The target is the RNA 2',3'-cyclic phosphodiesterase of Pseudomonas.

Target sequence: MRMFFALPCPASVVTRVVAWRKEQGIDGRLVPPENLHMTLAFLGEIPEEQIDALMALGDHIRFEPCTVVLDRVERWHQGLISMIASQTPVPLVSLVDDLNLGLKSLGVPLDRRPFVPHLTAARKSRYRPNGLPSLAWPVERFALFVSESGQGSVQYRALKEWTVAEGSPGE

Starting minibinder sequence: MSEFDRLFAAYAPRVARLIREARRRGMSDAEIIELLLEKYPSFAKAIQNAYQDYSDEEILELFD

Backbone model:
């Protein structure tokens, strides 16, 4: 099963991304609002028997809430339009580091490149970035997603979500 | 040029040649993706991550 850990896009952020794309005249294949997300760790193909270990990893993660500001736009190969944060808040760095440590202990191969928070807004676009957005993303939950292929589309299903905790006794 | 575009450019010629050779041998798109994951695992995963909603055919077409 193709899986990844990600921040689900909050409804308020979805609204702002959709509005931003319209204001800028973004063309190409727009990412459907329900598919907007920020990947924390891409796992690739995961055998079914390993899913419980991934859920247990998520259960043990604790993180502080923070805000990521998407303040850059880049056009990547083949017209991938990416909204990017130039700065990564420490709580988000810690969340990603904790995920990567746990994934390493489970034998899941990791991407060794530094984490850069980004959201894919569109693909196959001719849009040329020419401004600095300021889109605040409240980070309050993350999820384990599975990719499901439908007839002519991809859907992402959250297997489990975790929210910032008030702190459990003994944490 | 973005960090992603630099990564892509570094691998693109080698991967394009590998895809052309694999197609001459009659390999399917799925078999070619498995070959990329075997030979260039970190790069192949980075591509799958960046293009999460692409089919195997669409992934291979990035290197045309």

All structures and binding outcomes here are computed, not measured.

The first mutant, F4I in the binder's first helix, performs on a par with the starting design in silico. Isoleucine packs against the target's W76 as phenylalanine did, suggesting that this contact needs no aromatic ring. Elsewhere, new hydrogen bonds to the target's Y156 come with lost contacts to its R29 and R123. The starting design remains the running best.

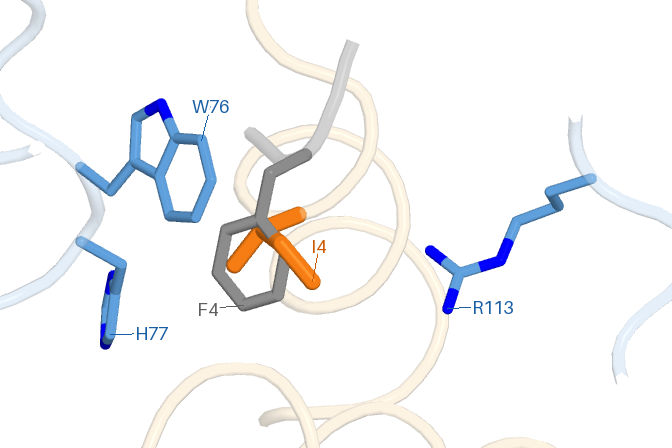
F4I beside the target's W76, H77 and R113, with the old side chain gray, the new one orange and target residues blue. The close-ups each come from a single predicted structure, whose polar contacts are dashed; only those that persist from model to model count as bonds in the text.

L62Y, in helix 4, underperforms by a wide margin in silico. The leucine packs against the target's Q78 while its backbone hydrogen-bonds to H77. With tyrosine, the binder cannot be placed reliably on the target. The larger, stiffer side chain may not fit here, and leucine stays.

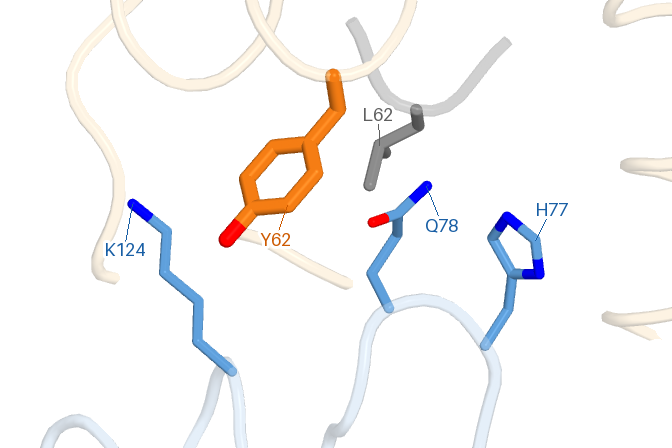
L62Y with the target's H77, Q78 and K124.

Y54R, in the loop after helix 3, also underperforms the running best severely in silico. The tyrosine lies against the target's R29 and R123, and aromatic rings make good partners for arginine. The mutant has no dependable binding arrangement, plausibly because it brings a positive charge to an already positive patch.

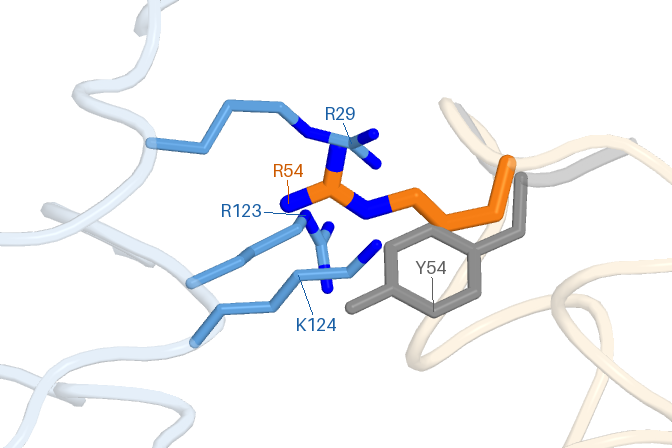
Y54R, overlaid on the earlier design's pose, with the target's R29, R123 and K124.

With A50E in helix 3, the mutant outperforms the starting design in silico. Alanine offers only a backbone hydrogen bond to the target's R123. Glutamate keeps that bond, packs against W76 and R113, forms a salt bridge with R113 and hydrogen-bonds to H118. These gains appear to outweigh the nearby like charge of the target's D111. A50E is carried forward in the new running best.

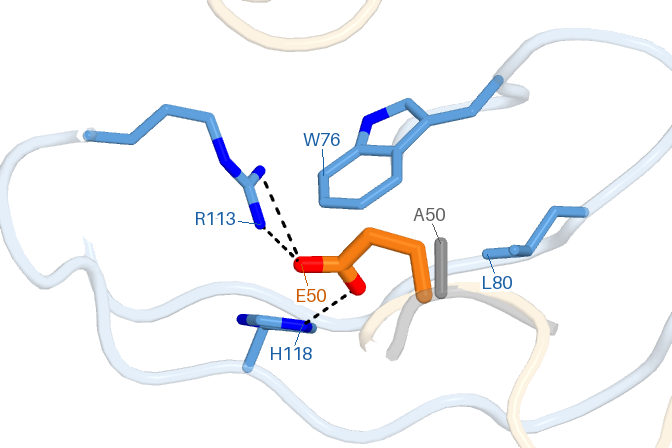
A50E among the target's W76, L80, R113 and H118.

I33R, in helix 2, heavily underperforms this design in silico and is dropped. The isoleucine makes no consistent contact with the target, and the mutant yields no trustworthy complex. Arginine might disturb the binder's own packing, but the interface contacts do not explain the result.

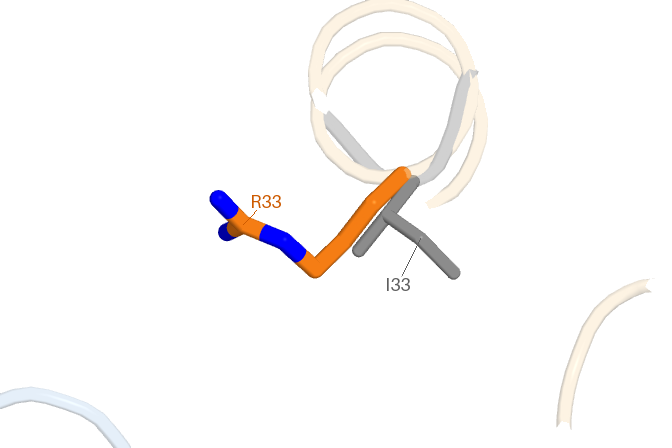
I33R, overlaid on the earlier design's pose, with no target residue near enough to draw.

The loop mutant Y51F underperforms the running best in silico. Tyrosine hydrogen-bonds to the backbone of the target's H77 and packs against L80. Phenylalanine packs against both but, lacking the hydroxyl, loses the bond. The binder's S2 and F4 also lose touch with the target's W76. The hydroxyl probably helps hold this part of the interface in place, so tyrosine is retained.

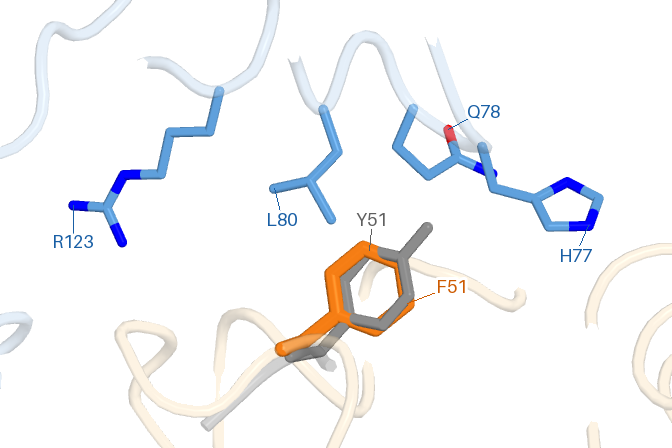
Y51F with the target's H77, Q78, L80 and R123.

S42Y, in helix 3, leaves performance in silico essentially unchanged. Serine and tyrosine both rest against the target's R112, so the ring finds no new partner, while the binder's S2 loses a hydrogen bond to the target's W76. The position seems to tolerate bulk without rewarding it, and the running best stands.

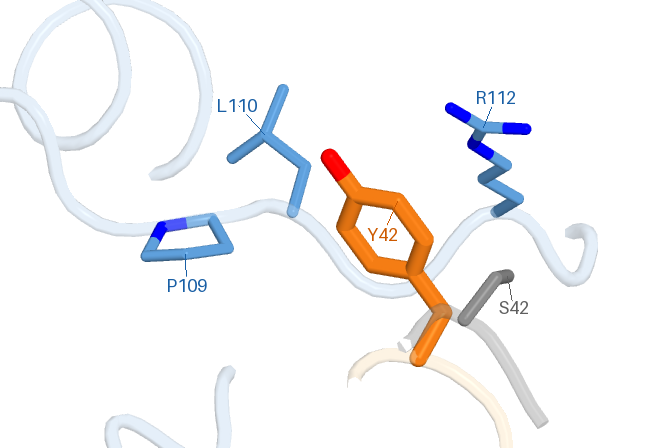
S42Y near the target's P109, L110 and R112.

In silico, the loop mutation Q52F underperforms drastically. Glutamine hydrogen-bonds to the target's H37 and T39 and packs against F42. Phenylalanine can make neither bond, and the mutant's placement becomes uncertain. Despite its aromatic lining, this site apparently calls for a polar group.

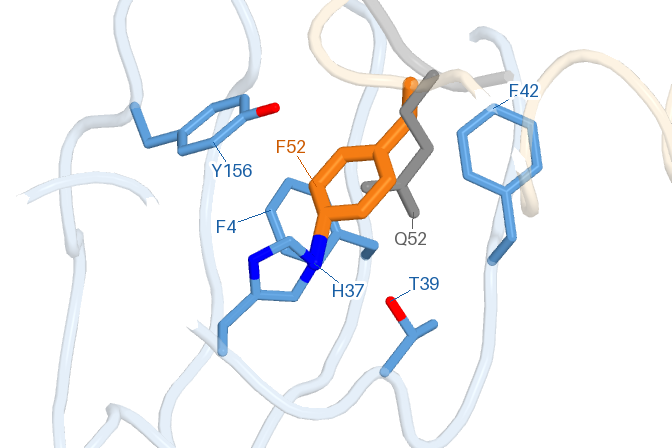
Q52F with the target's F4, H37, T39, F42 and Y156.

A mutant combining E3L, Q48W and Q52M greatly underperforms the running best in silico. In the binder, E3 only grazes the target's R113 and P114, while Q48 packs against its F42. No credible complex emerges after the changes. Methionine, like phenylalanine, lacks the amide of Q52, which is a plausible cause, but the bulky tryptophan or the leucine could also contribute.

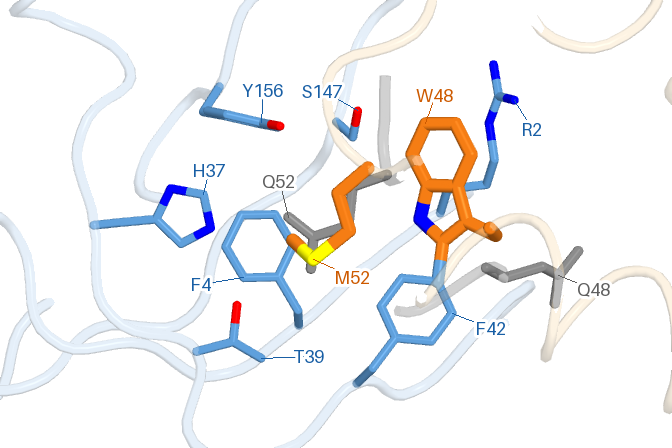
Q52M and Q48W with the target's R2, F4, H37, T39, F42, S147 and Y156.

Together, E3M, Y51K and E58R underperform sharply in silico, again leaving the binding arrangement unresolved. Y51K removes the ring that packs against the target's L80 and the hydroxyl that reaches H77. E58R reverses a helix 4 charge that forms salt bridges with the target's R29 and K124. Either could be costly, though neither is separated from the other or from the peripheral E3M.

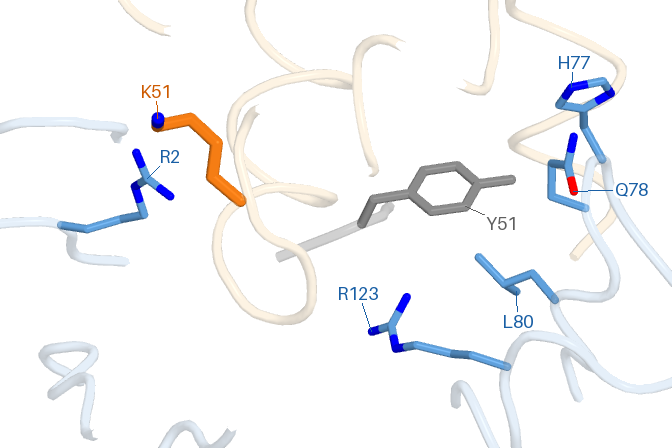
Y51K, overlaid on the earlier design's pose, with the target's R2, H77, Q78, L80 and R123.

The loop mutant D53S underperforms in silico. Aspartate forms salt bridges with the target's R29 and R123 and packs against R123 and V154, whereas serine makes only a backbone hydrogen bond to R123. The binder's E58 picks up a salt bridge to that arginine, apparently without making up the loss. A negative charge seems to suit position 53, and aspartate stays.

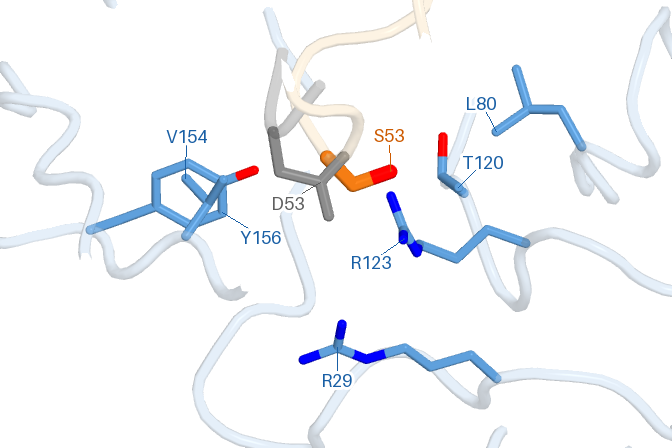
D53S with the target's R29, L80, T120, R123, V154 and Y156.

E50Q underperforms the running best in silico. Glutamine has nearly the shape of glutamate and still packs against the target's W76, but the salt bridge to R113 becomes a hydrogen bond, and the bonds to H118 and R123 disappear. Relieving the like-charge encounter with the target's D111 does not compensate. Since glutamate beats both alanine and glutamine, its charge probably matters as well as its reach.

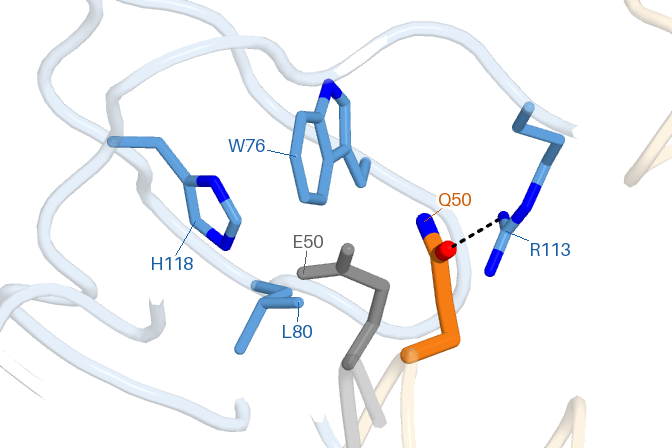
E50Q among the target's W76, L80, R113 and H118.

F4I, now made in the design carrying A50E, outperforms it by a wide margin in silico and joins the running best. Isoleucine again replaces phenylalanine against the target's W76. The binder's E50 no longer sits close to the target's D111, which may ease repulsion, although its S2 loses a hydrogen bond to W76. These small shifts do not readily explain so large a gain. The same mutation was neutral earlier, so its effect seems to depend on the surrounding sequence.

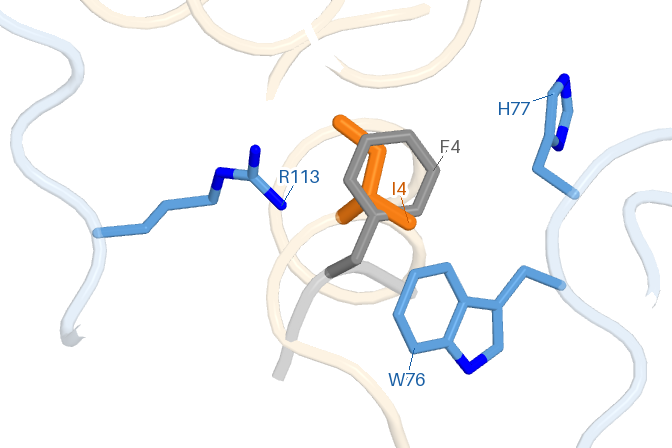
F4I in the A50E background, with the target's W76, H77 and R113.

The mutant bearing F8L, S42A and A46V underperforms badly in silico. Leucine 8 still packs against the target's H77 and valine 46 against R113, while alanine 42 gives up a faint contact with R112. Neighbors change more: the binder's L7 leaves the target's R113, and its K45 stops packing against P109 and D111. A branched valine might nudge helix 3 out of place, but no single mutation can be blamed, and none is kept.

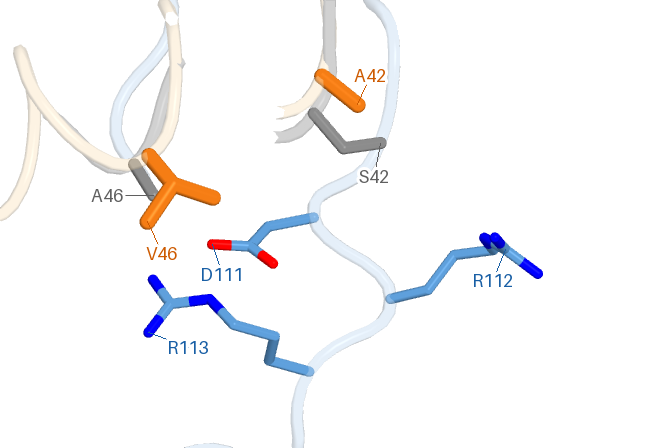
A46V and S42A beside the target's D111, R112 and R113.

Combining I33R, K45I and I47V gives a mutant that outperforms the running best in silico, and all three are carried forward. Lysine 45, in helix 3, packs against the target's F42, P109 and D111 and hydrogen-bonds to the backbone of L43 and P109. Isoleucine gives up those bonds and the F42 contact, packing instead along P109, L110 and D111, a stretch that may suit a compact hydrophobic group. Position 47 makes no lasting target contact with either side chain. Arginine 33 lies near the like charge of the target's R2, and I33R alone did far worse in an earlier background. K45I is therefore a plausible source of the gain, but it is never tested alone.

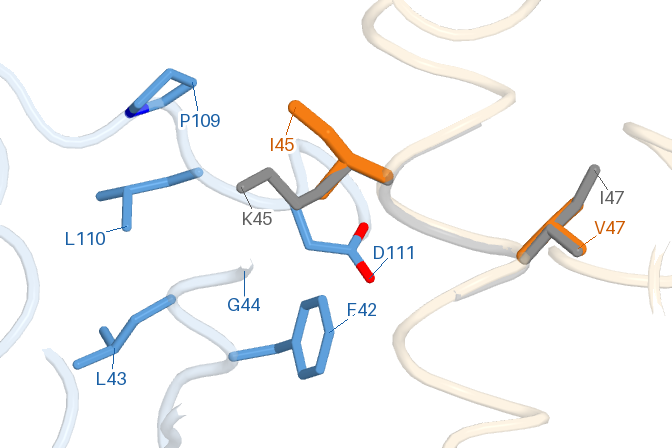
K45I and I47V with the target's F42, L43, G44, P109, L110 and D111.

A30E, S42D and S55L together underperform the running best substantially in silico. Neither new acid engages the target consistently, and leucine 55, in a loop position that previously made no regular contact, merely brushes the target's S147. The binder shifts on the target, its Y54 losing contact with the target's R29 and its L62 no longer packing against H77. The shift may account for the decline, but the contacts do not show which mutation causes it.

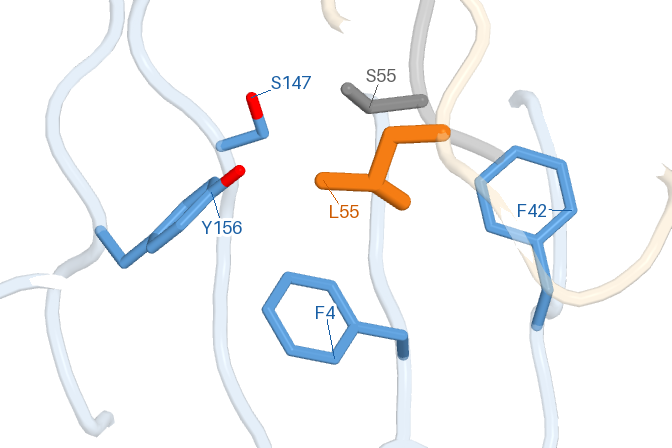
S55L, with the old binder overlaid on the new pose, near the target's F4, F42, S147 and Y156.

The best design overall carries F4I, I33R, K45I, I47V and A50E. It far outperforms the starting design in silico, and its interface is predicted with confidence.

Final sequence: MSEIDRLFAAYAPRVARLIREARRRGMSDAEIRELLLEKYPSFAIAVQNEYQDYSDEEILELFD

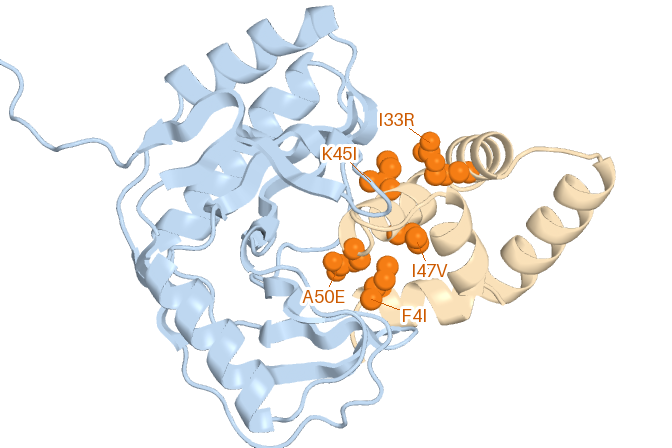
The whole final complex, with the target pale blue, the binder pale orange and side chains that differ from the start as orange spheres.

For this target, the predictions favor an interface centered on binder positions 50 to 54. Position 50 calls for glutamate to reach the target's R113 and H118. Position 51 favors tyrosine, with its ring against L80 and its hydroxyl at the H77 backbone. Position 52 favors glutamine to hydrogen-bond with H37 and T39. Aspartate at 53 and tyrosine at 54 suit the basic patch of R29, R123 and K124, which glutamate 58 also engages.

Around this center, the predictions favor moderately sized hydrophobic side chains: isoleucine at binder position 4 against the target's W76 when E50 is present, leucine at 62 against H77 and Q78 and, less certainly, isoleucine at 45 along P109 to D111. They argue against placing positive charge opposite the basic patch, neutralizing the acids at 50 or 53, stripping the polar groups from 51 or 52, and putting a bulky ring at 62.